# Side-chain recognition between a minibinder and a NUDIX hydrolase

The target was a NUDIX hydrolase from Streptomyces.

Target sequence: MSPALQRPVVCILAVRPHGAEGAKVLLQQRTKAKDDTPYNGYLELPQGKVNRNESLTQAAHRELAEETGLTIRRFLVGGEQTYRSVAETSVLATSQPFVCVSDPLQNHIGLCVVVEVSGNLLVTKEASGHRWYSPGELEAVIAMNRLFPLNVPMVRRFLDTSPETEDTWRS

Starting minibinder: SPSEYNLSPEEQERLRALARRVAERFAQRHPRYFSDRMFEAMVARAESFFAFARSQGVTDEAEIEAILEEVLERFLRRR

Structure prediction before any mutation:
């Protein structure tokens, strides 16, 4: 049996402004899947595979829309820095993700982007249970082992940002 | 928010009072590290933490407080 390649997954940390507690983050509930039974019902960031013929940021736009109905208003972190056609056979896009998390046991490479969004949440077939979580709720979600493991370092890094750096996310 | 977890107004006030008490004890141990804004952010985080934990059926307040203090230590260290 040939070894399986790791799967690149874009993970979308969508934020919106909040009061004294700090910015809220969108989570969704993982739906039941035959091969994902241990994490059925866990909370997760909107996320999905980076397909052939798309850049990381194109995958982020597509996955967010498919899973939530939301539109990325702007990338706070991980936006495309360069997008150039350099030959008939090559198009290059560069990004600096917020964090890259490898899970070699599950064969995932998670590439996290941080975004502001617009629009209204829609109930979709791909994901359910969408809700905006405050920093205190996110701390409890992690502490109680309710967050999909790939996303734990991503949300942890976000939470370790001080409330004063909320303005930093805006530039 | 606590209202999203079907908490009565009395339960919401109790959780807010508990969250403030925990935050005040923590701030007393670290008196040089808190602006008023940081303190209120900490209280708000503690309240949200307690509300979520209660919604998940966790009732042991001492256990919740111990975990929350570790969270607050991390919050302070990123300074």
């Amino acid at each position: 049996m040939s070894p399986a390649l790791q799967r690149p997954v874009v993970c979308i940390l969508a934020v919106r402004p909040h009061g004294a507690e700090g910015a809220k983050v969108l989570l969704q509930q993982r739906t039941k899947a035959k091969d994902d039974t241990p994490y059925n019902g866990y909370l997760e960031l909107p996320q999905g595979k980076v397909n052939r013929n798309e850049s990381l940021t194109q995958a982020a736009h597509r996955e967010l829309a498919e899973e939530t109905g939301l539109t990325i208003r702007r990338f706070l972190v991980g936006g495309e820095q360069t997008y150039r056609s350099v030959a008939e056979t090559s198009v290059l896009a560069t990004s600096q993700p917020f964090v890259c998390v490898s899970d070699p046991l599950q064969n995932h490479i998670g590439l996290c982007v941080v975004v502001e969004v617009s629009g209204n949440l829609l109930v979709t077939k791909e994901a359910s249970g969408h809700r905006w979580y405050s920093p205190g709720e996110l701390e409890a979600v992690i502490a109680m082992n309710r967050l999909f493991p790939l996303n734990v370092p991503m949300v942890r890094r976000f939470l370790d940002t001080s409330p004063e750096t909320e303005d930093t996310w805006r530039s | 928010s606590p209202s999203e977890y079907n908490l009565s107004p009395e339960e919401q006030e109790r959780l807010r009072a508990l969250a403030r008490r925990v935050a005040e004890r923590f701030a007393q141990r670290h008196p040089r590290y808190f602006s008023d804004r940081m303190f209120e952010a900490m209280v708000a985080r503690a309240e949200s933490f307690f509300a979520f934990a209660r919604s998940q059926g966790v009732t042991d307040e001492a256990e919740i407080e111990a975990i929350l203090e570790e969270v607050l230590e991390r919050f302070l260290r990123r300074r």

All structures and binding outcomes described here were predicted by computation, and none was measured.

## The N-terminal loop and the aromatic face of helix 2

The first mutant, P2S, scored level with the starting design, which remained the incumbent. Neither proline nor serine made a lasting contact with the target from this position in the binder's N-terminal loop.

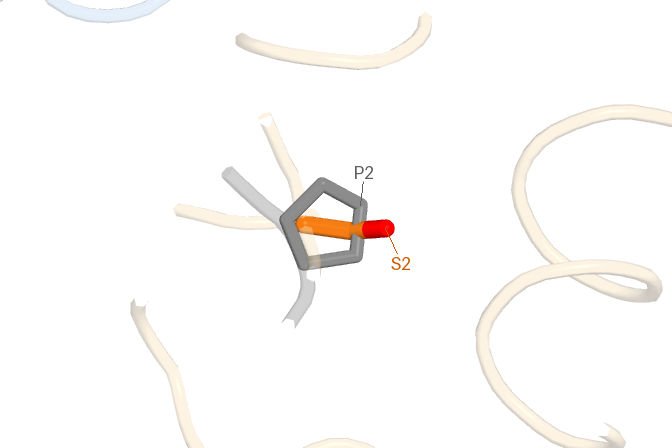
P2S, with the old side chain gray and the new one orange; target residues, blue in other close-ups, are too distant to appear. Throughout, dashed lines are the polar contacts of just the one model drawn; some don't hold up in repeat predictions, and the text doesn't count them.

F49N+R78Y came out far behind in the prediction. Binder Phe49, in helix 2, had rested against target Glu139, Ala140 and Ala143, while binder Arg78, in helix 3, had hydrogen-bonded to the backbone of target Asp160 and Thr161. The mutant could not be placed reliably on the target, and neither substitution could be blamed alone.

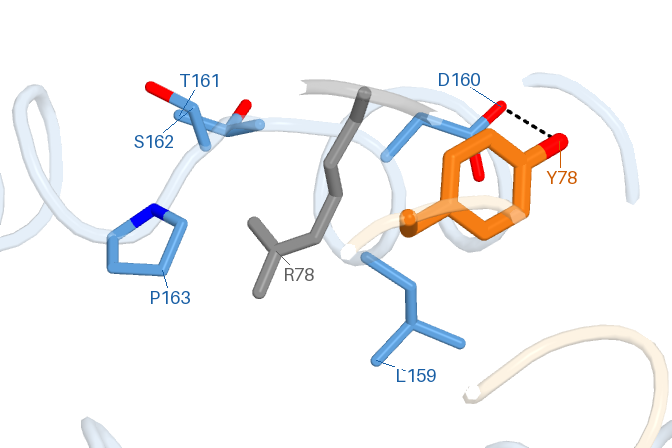
R78Y beside the target stretch from Leu159 to Pro163.

F49N+F52L also scored far below the incumbent, again without a dependable binding pose. Binder Phe52, a helical turn beyond Phe49, had covered target Glu137, Ala140, Val141 and Met144. The two rings probably shielded a largely nonpolar patch that a polar asparagine and a smaller leucine could not cover.

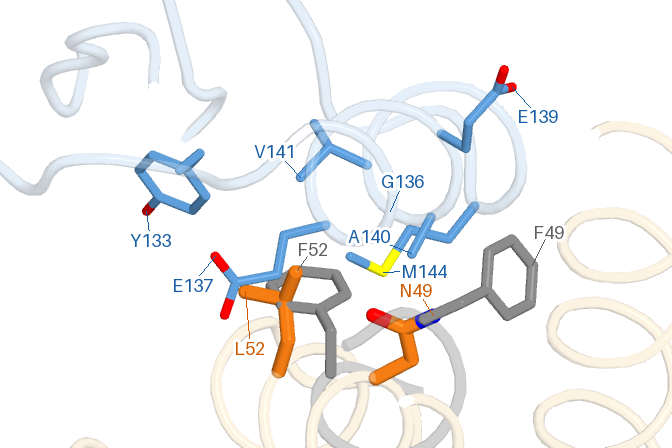
F49N+F52L with target residues including Glu139, Ala140, Val141 and Met144.

F49M+Q56H was a poorer predicted binder. Binder Met49 touched target Gly136, Glu139 and Ala140 but missed Ala143. Further along helix 2, Gln56 had leaned on target Met144 and hydrogen-bonded to Arg146, whereas histidine only grazed them. The hydrogen bond from binder Ser48 to target Ser134 also disappeared, so several losses may have contributed.

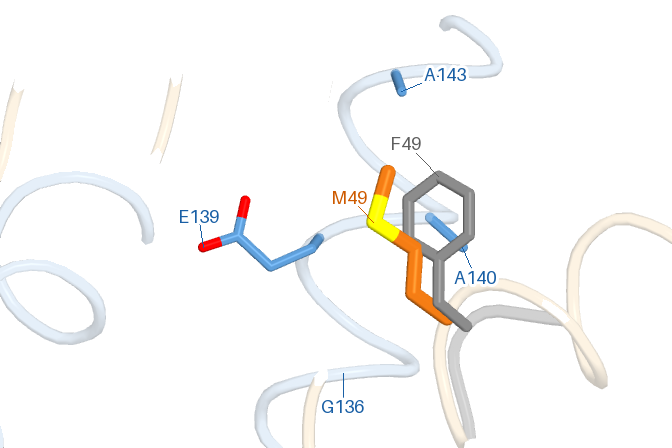
F49M opposite target Gly136, Glu139, Ala140 and Ala143.

## Helix 2 beside target Glu21

R37I+A41M left the prediction essentially unchanged and was not kept. Binder Met41 settled against target Ala20, Glu21 and Pro163, reaching further than alanine, while Ile37 gave up arginine's faint contact with target Pro163. The added packing may have been offset elsewhere, since binder Arg45 lost its salt bridge to target Glu139.

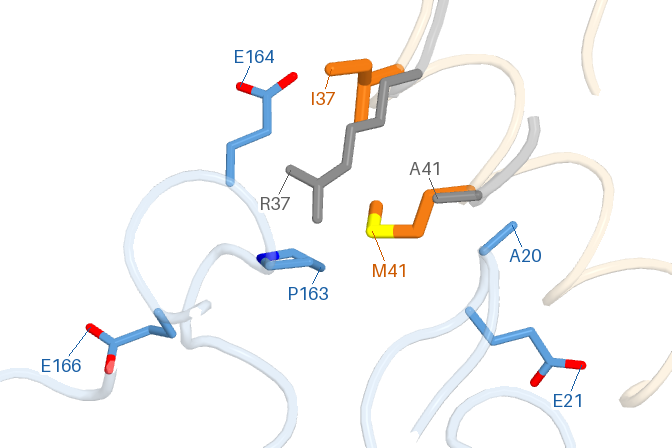
R37I+A41M near target Ala20, Glu21, Pro163, Glu164 and Glu166.

A44R+S48D scored above the starting design and became the incumbent. Binder Arg44 added a salt bridge to target Glu21, which alanine had merely touched. Binder Asp48 lost serine's hydrogen bond to that glutamate, kept the one to target Ser134, and lay against Gly136 and Glu137. A carboxylate may accept that bond well enough to tolerate its acidic neighbours, although the gain belonged to the two substitutions together.

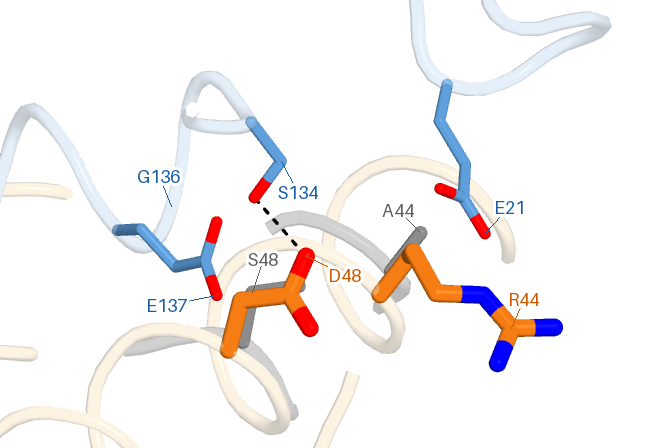
A44R+S48D with target Glu21, Ser134, Gly136 and Glu137.

## Around target Met144 and Glu139

V58Q+I67Q came out ahead in the prediction, and both substitutions were carried forward. In the binder loop after helix 2, Gln58 touched target Met144 more lightly than valine had; in helix 3, Gln67 skimmed target Ala143 just as isoleucine had. These contacts did not explain the gain, though polar side chains may have suited partly exposed positions.

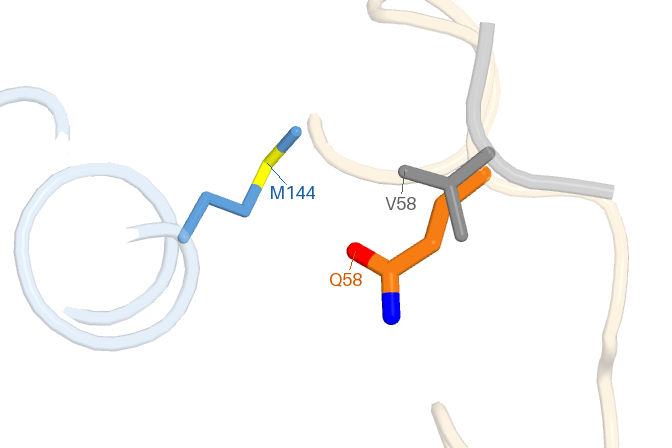
V58Q next to target Met144.

With Q56L+V71K, the design fell far behind in the prediction. Binder Gln56 had lain against target Met144, and binder Val71 against target Glu139, but the mutant had no trustworthy pose. Lysine might have been expected to pair with the glutamate; any such benefit failed to rescue this combination.

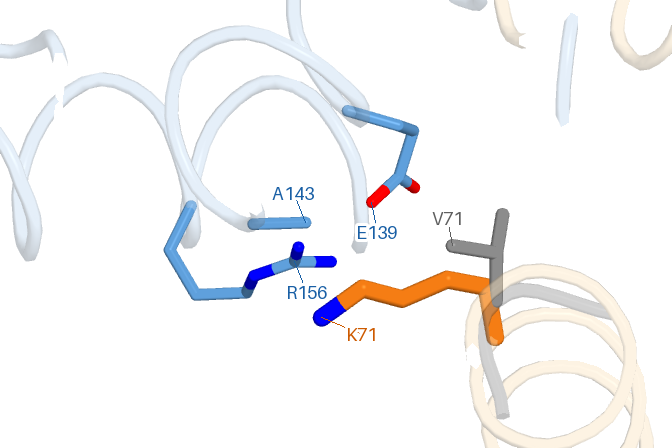
V71K with target Glu139, Ala143 and Arg156.

The charge reversal R45E scored on a par with the incumbent, and arginine stayed. Either side chain on binder helix 2 rested against target Pro135 and Gly136, but glutamate replaced the salt bridge to target Glu139 with a like-charge approach. Binder Arg78 formed its own bridge to that residue, which may have compensated.

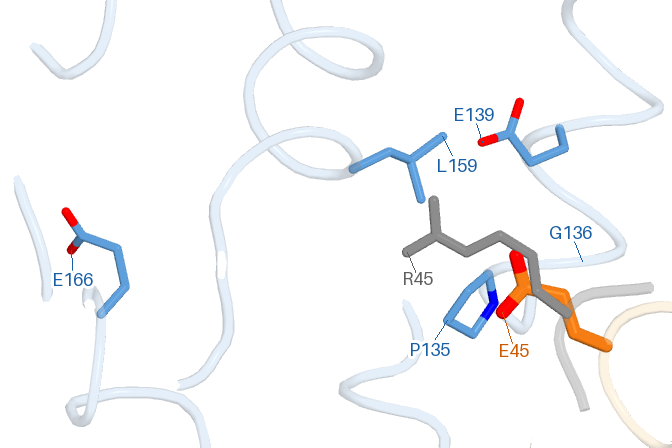
R45E near target Pro135, Gly136 and Glu139.

## Target Ser134 and the surrounding glutamates

D48H scored below the incumbent. Binder His48 preserved the hydrogen bond to target Ser134 and the contact with Gly136, but no longer lay against Glu137. Removing a negative charge near target Glu21 thus brought no net benefit, suggesting that a compact fit mattered more here than avoiding like charges.

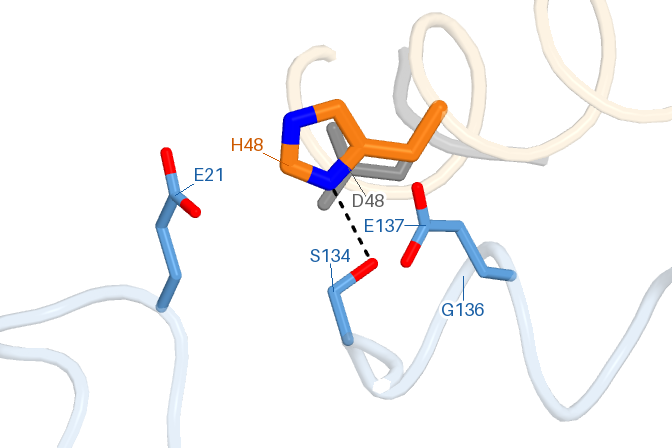
D48H among target Glu21, Ser134, Gly136 and Glu137.

D48Y+R78L was a far poorer predicted binder. Binder Tyr48 made broad contact and hydrogen-bonded to target Glu21, but the bond to Ser134 was gone. Binder Leu78 still touched target Asp160, though without arginine's charge. Bulk at position 48 was a plausible cause, but the leucine could have shared responsibility.

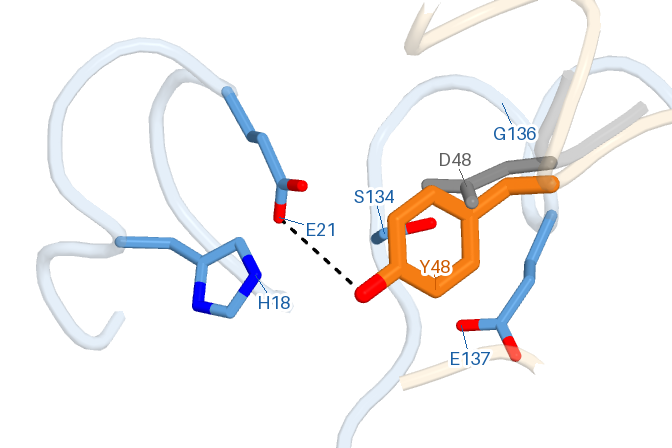
D48Y with target His18, Glu21, Ser134, Gly136 and Glu137.

Q67F+V71N, both in binder helix 3, came out behind in the prediction. Phe67 found no stable partner on the target, whereas glutamine had brushed target Ala143. Binder Asn71 exchanged valine's packing against target Glu139 for a hydrogen bond. Such a bond competes with water and may not have repaid the lost packing or an unused aromatic ring.

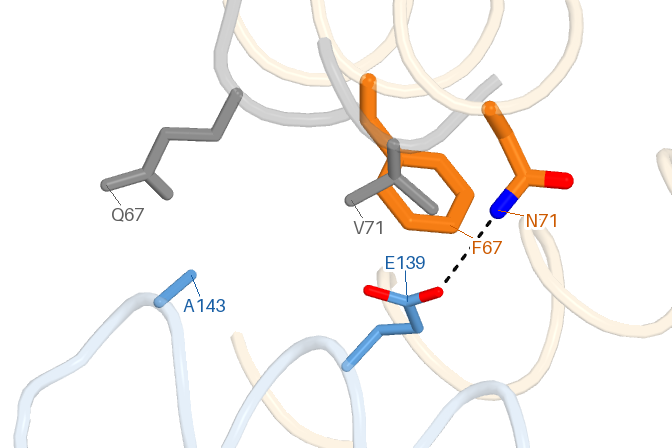
Q67F+V71N opposite target Glu139 and Ala143.

R44I made no appreciable difference to the prediction and was not retained. In the incumbent, binder Arg44 now touched target Glu21 without a salt bridge, and isoleucine touched both Ala20 and Glu21. A positive charge at this position therefore appeared dispensable.

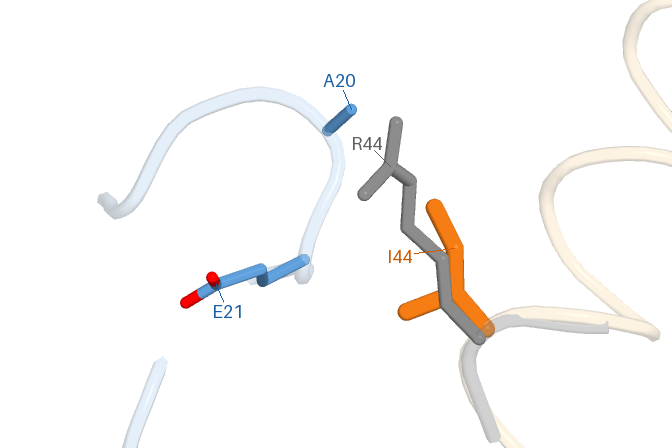
R44I beside target Ala20 and Glu21.

E40F scored about the same as the incumbent, which stayed in place. Neither glutamate nor phenylalanine engaged the target consistently from this part of binder helix 2, so the added nonpolar surface apparently went unused.

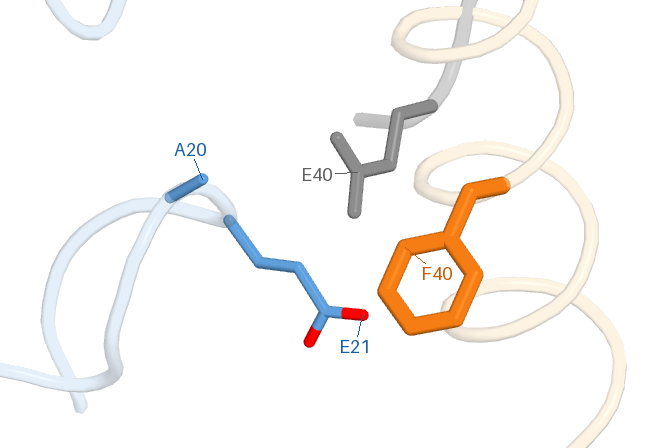
E40F with target Ala20 and Glu21.

## The central patch and the end of helix 3

The prediction put F52E+R78M far behind the incumbent. Binder Phe52 had nestled against target Tyr133, Glu137, Ala140 and Val141, and binder Arg78 against target Asp160. No reliable pose emerged for the mutant. A carboxylate would probably suit this nonpolar, acid-bordered patch badly, although F52E was never tested alone.

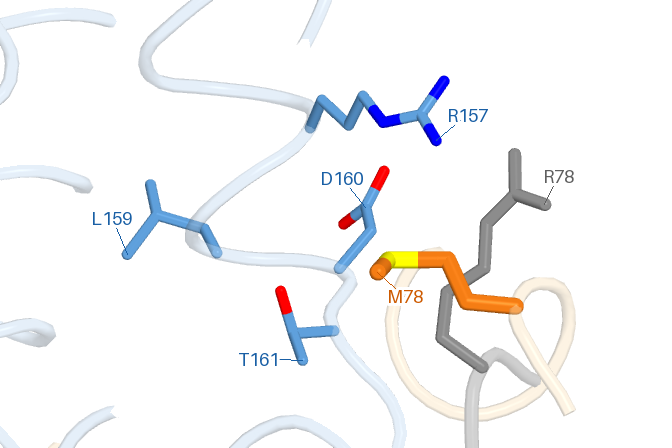
R78M, overlaid on the earlier design's pose, with target Arg157, Leu159, Asp160 and Thr161.

E4L+F49L scored far below the incumbent. In the binder's N-terminal loop, Leu4 lost the salt bridge that glutamate had made with target Arg131. Binder Leu49 retained contact with target Ala140 but not Glu139 or Ala143. Either loss could have mattered, and the reduced reach suggested that position 49 needed size as well as hydrophobicity.

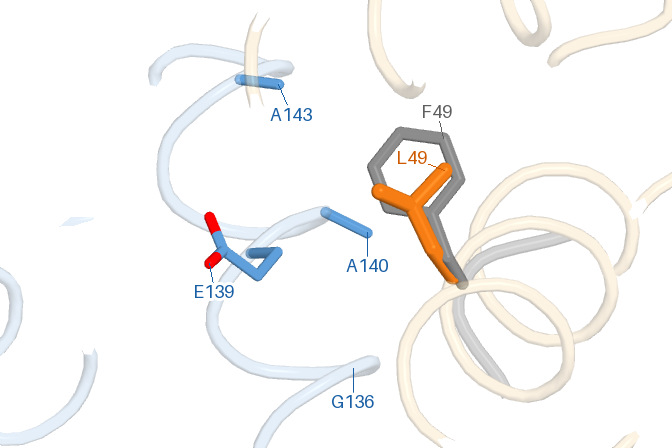
F49L facing target Gly136, Glu139, Ala140 and Ala143.

A41V+D48M gave a much poorer predicted binder. Binder Val41 reached target Pro163, where alanine had only brushed Ala20. Binder Met48 stayed against target Gly136 and Glu137 but made no hydrogen bond to Ser134. This again pointed to a short polar residue at position 48, with valine's share unresolved.

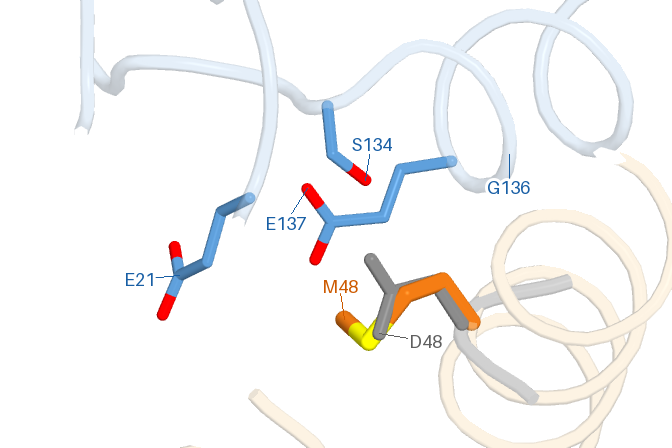
D48M near target Glu21, Ser134, Gly136 and Glu137.

R78H came out ahead in the prediction and was kept. Like arginine, binder His78 rested against target Asp160, while neighbouring binder Arg79 gained a hydrogen bond to the backbone of target Ser162. The shorter side chain may have let the binder's C-terminus settle more favorably. Tyrosine, leucine and methionine had appeared here only alongside other substitutions, so their own effects remained unknown.

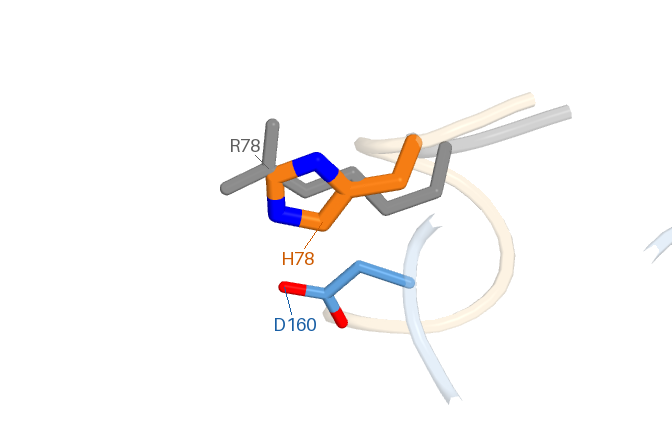
R78H beside target Asp160.

## The interface as a whole

The best design overall carried A44R+S48D+V58Q+I67Q+R78H. It was a far better predicted binder than the starting design, and its interface was modelled with confidence.

Final minibinder: SPSEYNLSPEEQERLRALARRVAERFAQRHPRYFSDRMFEAMVRRAEDFFAFARSQGQTDEAEIEAQLEEVLERFLRHR

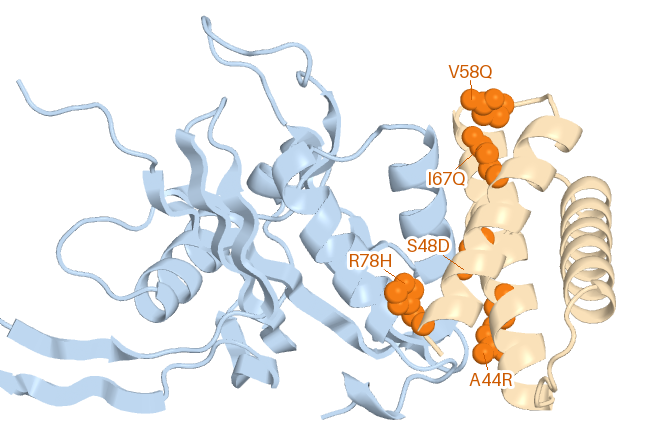
The final complex, with the target pale blue, the binder pale orange and the side chains that differ from the start as orange spheres.

The predictions favored phenylalanines at binder positions 49 and 52, covering the target helix around Ala140, Val141, Ala143 and Met144. Every mutant that replaced either ring fell behind, though each carried two substitutions. Beside this patch, they favored a short hydrogen-bonding residue at position 48, with aspartate meeting target Ser134 in the best design.

At the rim, the favored binder kept Glu4 and Tyr5 for polar contacts, Gln56 against target Met144 and Val71 against target Glu139. It also had glutamines at positions 58 and 67, supported only as a pair, and histidine rather than arginine at 78. Binder positions 44 and 45 touched the target but did not each require a positive charge.

The predictions argued against smaller or polar replacements for the two phenylalanines, against bulky residues at position 48 and, less certainly, against polar or charged residues at 71. Extra nonpolar surface around binder positions 40 and 41 offered no predicted advantage.